# Side-chain requirements of a minibinder for a Crp/Fnr family regulator

An isoleucine on a helix of the target, flanked by leucines and a valine, lay at the centre of the binding site, where both of the first two helices of a 70-residue minibinder met it. The target was a putative Crp/Fnr family transcriptional regulator from Desulfurivibrio, or possibly one domain of it.

Target sequence: MTSTGSAEKAGAGLPVGRPPGAEEATKVLAFLEPAEALRLKALGEVREWKAGEVILDDQRPAPFLAFVLAGRLAVKKLSSFPGRYILLAEFEPGGMIGEGAVVEASRQPAAGTVVAAVDDSRLLVLPRERLQQLLSDEPELAQKLLLRIIQVVRRRLQGAGERLAWIL

Starting binder sequence: MLSPEEEFEIVKEIFKLGVKFAKQLPSEEGRKELKKLMEEFYNNRDSKSKIGKELEKVLEEFLKELKKNK

Structure prediction before any mutation:
Amino acid sequence: MTSTGSAEKAGAGLPVGRPPGAEEATKVLAFLEPAEALRLKALGEVREWKAGEVILDDQRPAPFLAFVLAGRLAVKKLSSFPGRYILLAEFEPGGMIGEGAVVEASRQPAAGTVVAAVDDSRLLVLPRERLQQLLSDEPELAQKLLLRIIQVVRRRLQGAGERLAWIL
Amino acid sequence: MLSPEEEFEIVKEIFKLGVKFAKQLPSEEGRKELKKLMEEFYNNRDSKSKIGKELEKVLEEFLKELKKNK
Repeated sequence: MTSTGSAEKAGAGLPVGRPPGAEEATKVLAFLEPAEALRLKALGEVREWKAGEVILDDQRPAPFLAFVLAGRLAVKKLSSFPGRYILLAEFEPGGMIGEGAVVEASRQPAAGTVVAAVDDSRLLVLPRERLQQLLSDEPELAQKLLLRIIQVVRRRLQGAGERLAWIL
Repeated sequence: MLSPEEEFEIVKEIFKLGVKFAKQLPSEEGRKELKKLMEEFYNNRDSKSKIGKELEKVLEEFLKELKKNK
């Protein structure tokens, strides 16, 4: 899914004099060398969501991988009680969502959760199609991105393992 | 942002991609770090679960590819 052809434009009212999200994107991409970070920023785009908007739904494969640049996101799962959601996690700037976008859509496990903006939020978005091109065409950069995803997932699982020590 | 099971499935698929990259001879440092992460997930797996057995198979394939590329 894409917004509109103009959706990648920064929101109105942002400070004049710099591209929206440029400084924030530099911070979240610090795991890369400067030239690599510039390349990844060029492959991606900055998108904004208003508080309450759904960013990733549970009905389809993740259309993109994204890094949170500003704002806060919530991960929710429908509970066994009809119409109720369980808050599973929140993400702050530096967080990552949509990691399933790095696998082919036919292989992505079904998502059981929804990701929504808690506050007005800005994300660096890497569309699935651009990720698949990166995996094919730029293996050294792709390798660094994949290692980062694994490290993020490891930290999530270590947190879950500490609460459920026998699982991890 | 997925359940632990879903995250393990994604990591398994990423490790399979890493085996593919080993065939392309990515950087030696990248291969060492990927190996370390695969071993960490392997050592912390539920060895009786289906996903734990799948992680073992992926690690074995990765080590086999590393021997071929030396």

All structures and mutational effects came from computation, and none was measured in the laboratory. Each mutant was made from, and compared with, the best design up to that point, termed the working design.

## 1. P4V/E7N/L37E

Predicted binding was weaker for P4V/E7N/L37E. Binder E7 had formed a salt bridge with target R156, binder L37 had rested against target I150 and Q151, and P4 had been peripheral. The mutant could not be placed reliably, but losing the bridge or bringing a carboxylate to a nonpolar surface may have been costly.

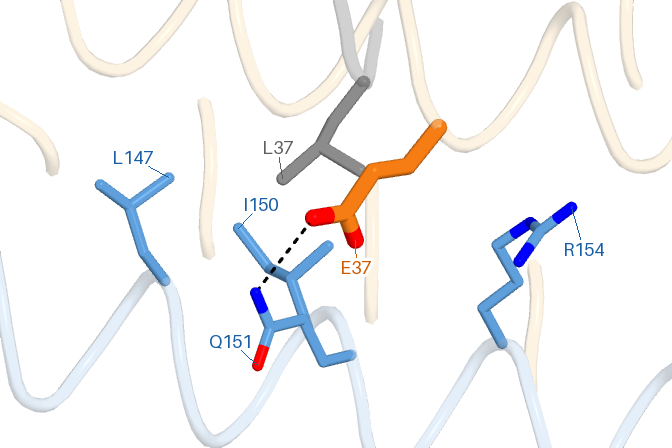
L37E near target L147, I150, Q151 and R154, with the old side chain gray, the new one orange and target residues blue. The close-ups each come from a single predicted structure, whose polar contacts are dashed; only those that persist from model to model count as bonds in the text.

## 2. F21I

F21I gave a far better predicted binder and became the working design. On the binder's first helix, phenylalanine had touched target P139, A142 and L146, whereas isoleucine met P139 and Q143. Hydrogen bonds appeared from binder E6 to the target A110 backbone and from the binder G18 backbone to target Q143, suggesting that the smaller side chain let the whole helix settle.

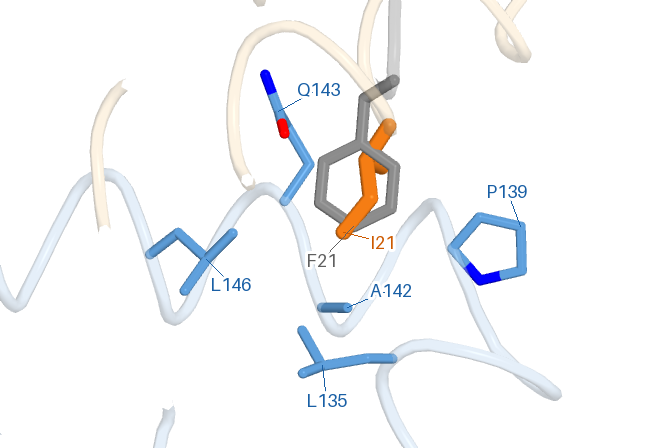
F21I with target P139, A142, Q143 and L146.

## 3. E6F/L25F/I51M

The E6F/L25F/I51M mutant was a poorer predicted binder. Binder F6 lay against target Q108 but could not replace the glutamate's hydrogen bond to A110. In the binder loop, F25 kept target P139 and lost E140, while M51 still met target L168. The missing hydrogen bond was one plausible cause, although no mutation was isolated.

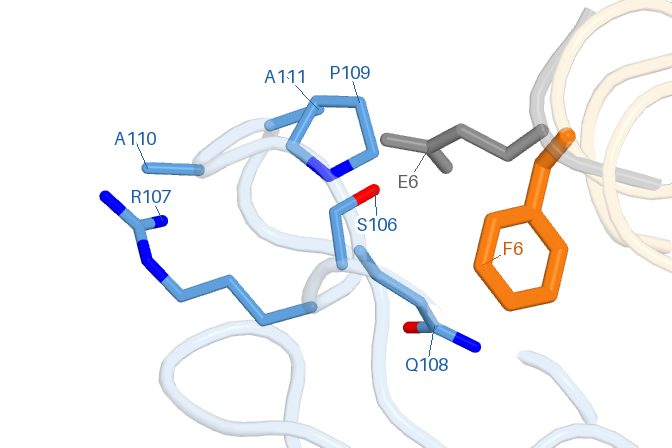
E6F beside target Q108, P109 and A110.

## 4. F15N

With F15N, predicted binding became far weaker. The ring of binder F15, on the first helix, had covered target I150. No dependable pose emerged for the mutant, but a short, polar amide would presumably be a poor partner for that hydrocarbon side chain.

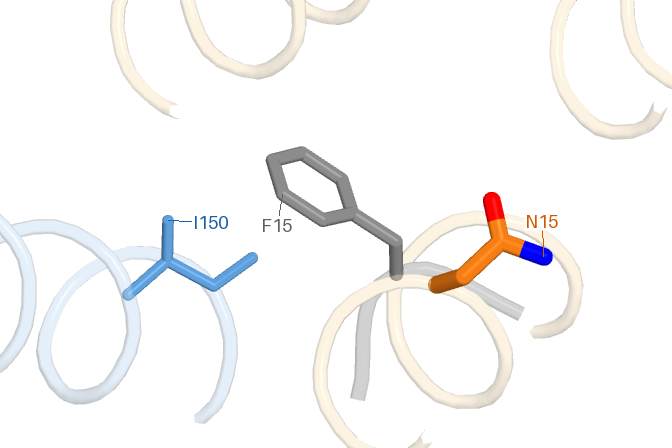
F15N laid onto the earlier design's pose, with target I150.

## 5. E9D/I21V/Q24W

E9D/I21V/Q24W produced a far poorer predicted binder. Among these first-helix residues, only I21 had been firmly engaged, against target P139 and Q143; E9 had grazed target R107, and Q24 had lacked a stable partner. Valine may have been too short, or tryptophan obstructive, but the mutant's placement was too uncertain to tell.

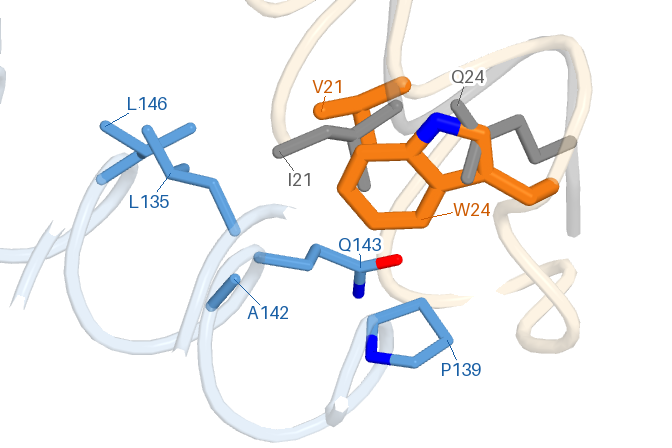
I21V and Q24W with target P139, Q143 and L146.

## 6. I21F/G30N/L55F

Binding was predicted to be much weaker for I21F/G30N/L55F. Binder N30 gained a hydrogen bond to target Q143, while position 55 lost target L168. The restored F21 returned to target A142 and L146, and binder E6 lost its bond to target A110. This mirrored the second mutant, making phenylalanine at 21 a likely contributor.

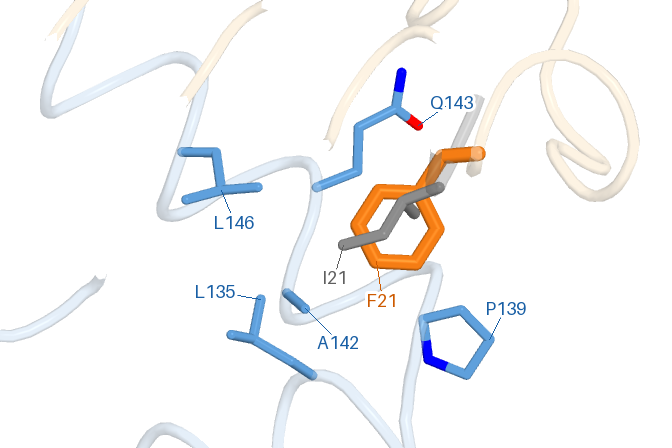
I21F among target L135, P139, A142 and L146.

## 7. L2Y/E6Q/G18A

L2Y/E6Q/G18A strengthened predicted binding, and all three mutations were carried forward. Binder L2 had only brushed target A110, whereas tyrosine lay across E99, G100 and P109 and hydrogen-bonded to the G100 backbone. Binder Q6 bonded to the backbone of target Q108 in place of A110. At binder position 18, a backbone bond to target Q143 gave way to methyl packing against L146. Exposed backbone suits polar partners, and leucine nonpolar ones, so any of the three could have helped.

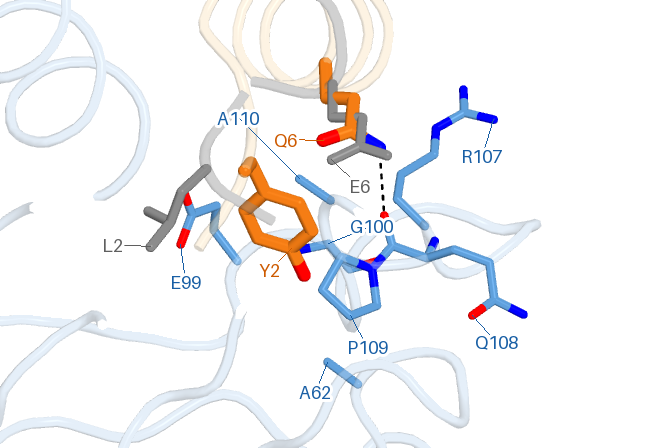
L2Y and E6Q with target E99, G100, Q108, P109 and A110.

## 8. I14V

The I14V mutant was a better predicted binder and replaced the working design. Valine, midway along the first helix, touched the same target residues as isoleucine: L146, I149 and I150. The gains lay on the binder's second helix, where F41 and N44 now packed against target L164. Trimming one carbon may have permitted a closer overall fit.

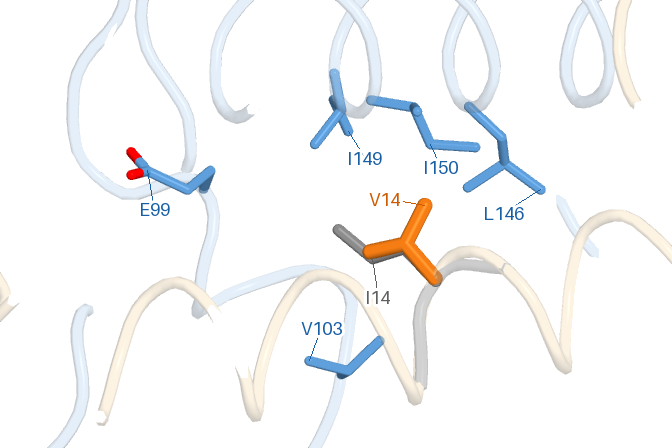
I14V facing target L146, I149 and I150.

## 9. N44E/S49T/G52A

Predicted binding was far weaker after N44E/S49T/G52A. Binder N44 had made backbone-to-backbone hydrogen bonds with target L164 and A165, whereas glutamate bonded to Q158. Neither T49 nor A52 engaged the target steadily. Release of the target's C-terminal loop may have mattered, as might changes within the binder's own fold.

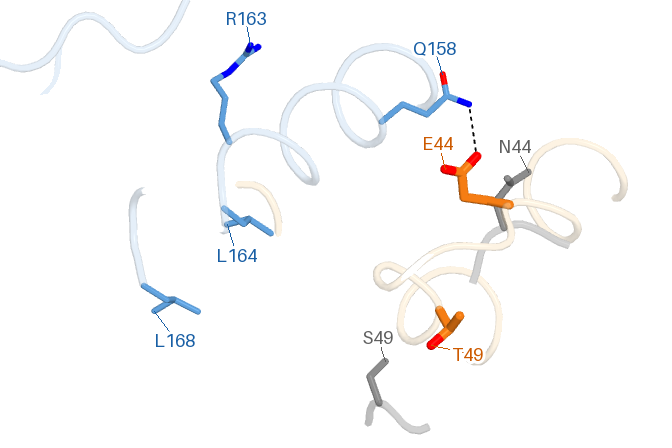
N44E and S49T with target Q158, R163, L164 and L168.

## 10. M1W/Y2Q/V14T

M1W/Y2Q/V14T made a much poorer predicted binder. It adopted a different pose: binder position 1 lost target V75 and A110, position 2 left the G100 region for target I86 and L88, and position 14 moved to target L157. Removing the tyrosine ring while adding a hydroxyl to the nonpolar face may have undermined the original arrangement.

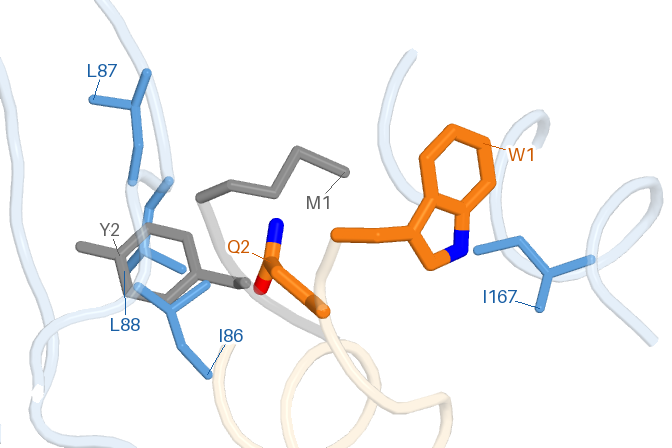
Y2Q and M1W near target I86 and L88, with the old binder laid onto the new pose.

## 11. K23L

K23L weakened predicted binding. Neither side chain at this first-helix position contacted the target consistently. Binder F41 and N44 lost their packing against target L164, but the local contacts did not explain why.

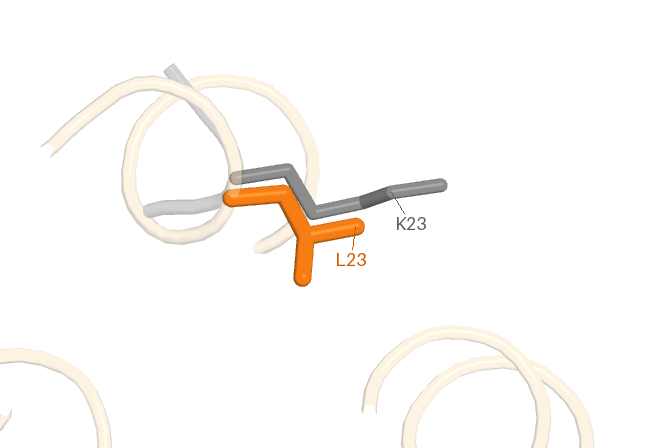
K23L, with no target residue close enough to be drawn.

## 12. V11T/V14I/G52A

For V11T/V14I/G52A, predicted binding was much weaker. Binder V11 had sat against target I150 and V153, whereas the more polar threonine only skimmed V153. Binder I14 reversed an earlier favorable mutation, and packing against target L164 disappeared, while A52 stayed off the interface. Both first-helix mutations probably contributed.

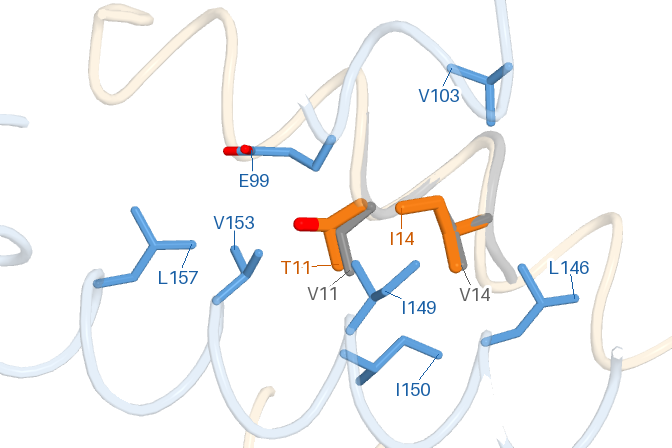
V14I and V11T with target L146, I149, I150 and V153.

## 13. S49A

A poorer predicted binder resulted from S49A. This binder loop serine had made only glancing contact with target L168, and alanine made no lasting one, yet second-helix packing against target R154 and L164 diminished. The hydroxyl may have helped to shape the binder's loop.

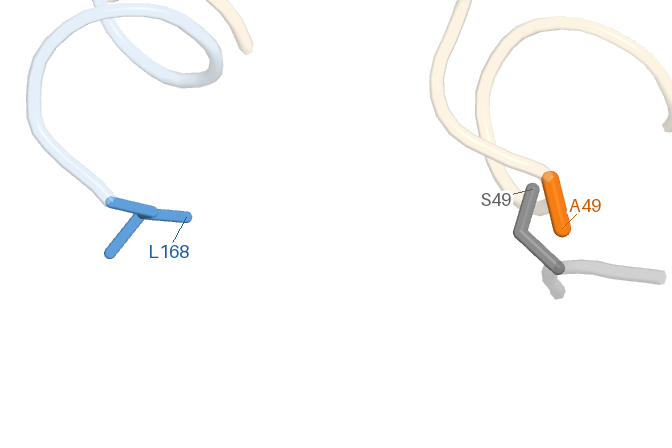
S49A near target L168.

## 14. P4K/N44D/S49T

P4K/N44D/S49T left predicted binding far weaker. Binder position 4 lost target I167, and D44 exchanged the backbone bonds to target L164 and A165 for a salt bridge with R154; T49 had no stable partner. The binder shifted, breaking the hydrogen bonds from its M1 and Y2 to target A110 and G100. Losing the rigid proline may have unsettled this N-terminal segment.

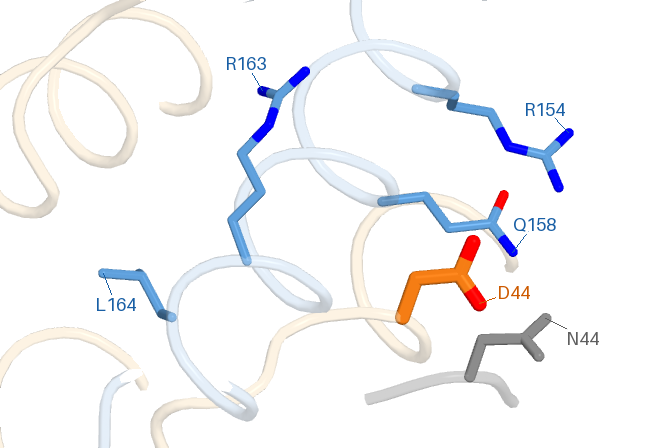
N44D with target R154, Q158, R163 and L164.

## 15. Q24F/F41Y/R45D

The Q24F/F41Y/R45D mutant was a far poorer predicted binder. Binder Y41 stayed against target I150 and R154 and hydrogen-bonded to their backbone, but lost L164. Binder positions 24 and 45 lost marginal contacts. Because binder V11 and V14 also parted from target I150 and I149, respectively, the added hydroxyl may have disturbed the central packing, though it was not tested alone.

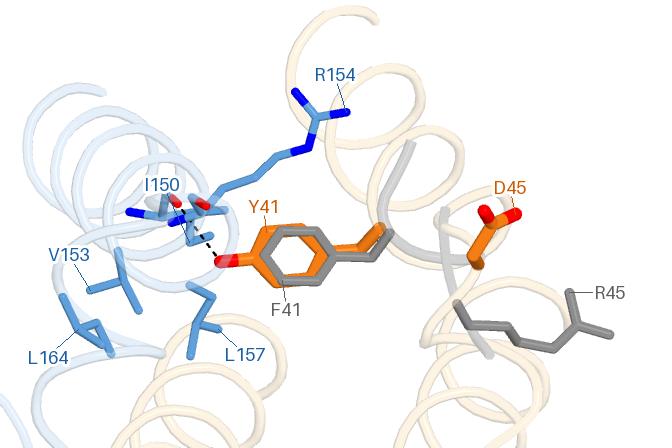
F41Y and R45D with target I150, R154 and L164.

## 16. N44D

On its own, N44D left predicted binding essentially unchanged, and it was not retained. Aspartate gave up the backbone bonds to target L164 and A165 for a salt bridge with R154 and a hydrogen bond to Q158, apparently an even trade. The fourteenth mutant's decline therefore probably involved P4K, S49T or the combination of mutations.

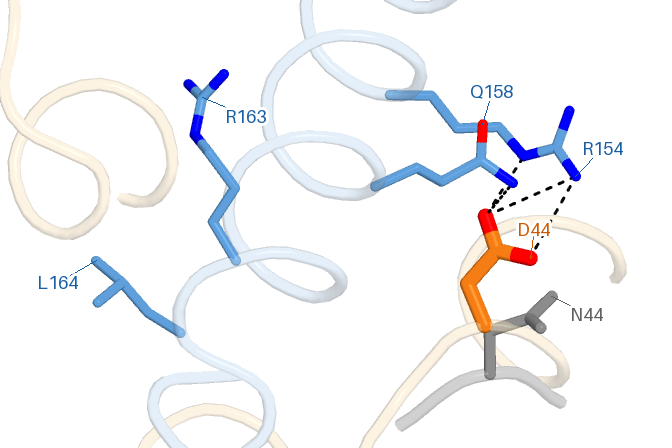
N44D beside target R154, Q158, R163 and L164.

## 17. V14R

Predicted binding was far weaker with V14R. Binder V14 had nestled among target L146, I149 and I150. Arginine lay instead against target L157, near the like-charged R156, in a different pose. The nonpolar patch probably could not accommodate a long, charged side chain.

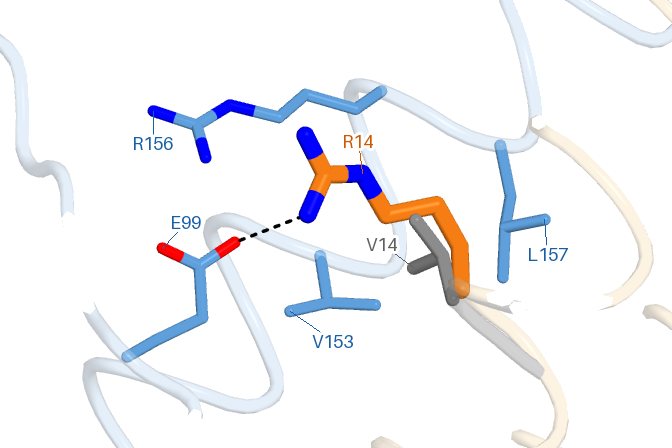
V14R near target R156 and L157, with the old binder laid onto the new pose.

## The final design and the preferences of the site

The best design was the eighth mutant, which carried L2Y/E6Q/I14V/G18A/F21I. It was a far better predicted binder than the starting design, and its interface was modelled with confidence.

Final binder sequence: MYSPEQEFEIVKEVFKLAVKIAKQLPSEEGRKELKKLMEEFYNNRDSKSKIGKELEKVLEEFLKELKKNK

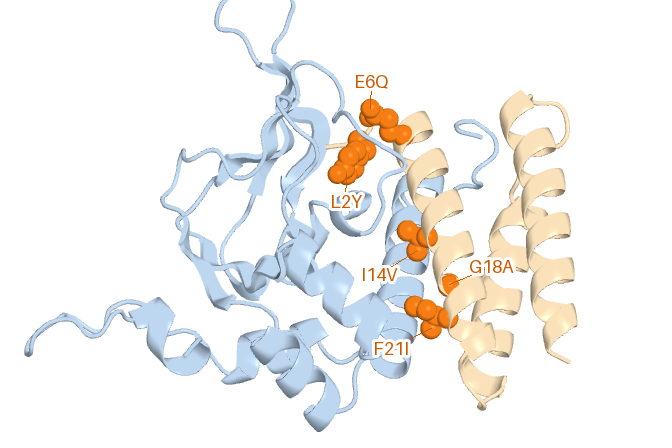
The final complex, with the target pale blue, the binder pale orange and side chains that differ from the start as orange spheres.

The predictions favored a closely fitted nonpolar face over target L146, L147, I149, I150 and V153, supplied by binder V11, V14, F15, L17, A18, L34, L37 and F41. Bulk was not an advantage in itself: single mutations favored valine over isoleucine at 14 and isoleucine over phenylalanine at 21, although position 15 strongly preferred phenylalanine to asparagine.

Around this core, the favored design hydrogen-bonded to target backbone through binder M1, Y2, Q6 and N44, with aspartate an acceptable alternative at 44. It also paired the acidic binder residues E7 and E40 with target R156 and R154. Support for these peripheral choices came mostly from modelled contacts and combined mutations.

The predictions argued against polar or charged replacements on the nonpolar face, against phenylalanine at 21, and against assuming that binder residues with little or no target contact, such as K23 and S49, could be replaced freely.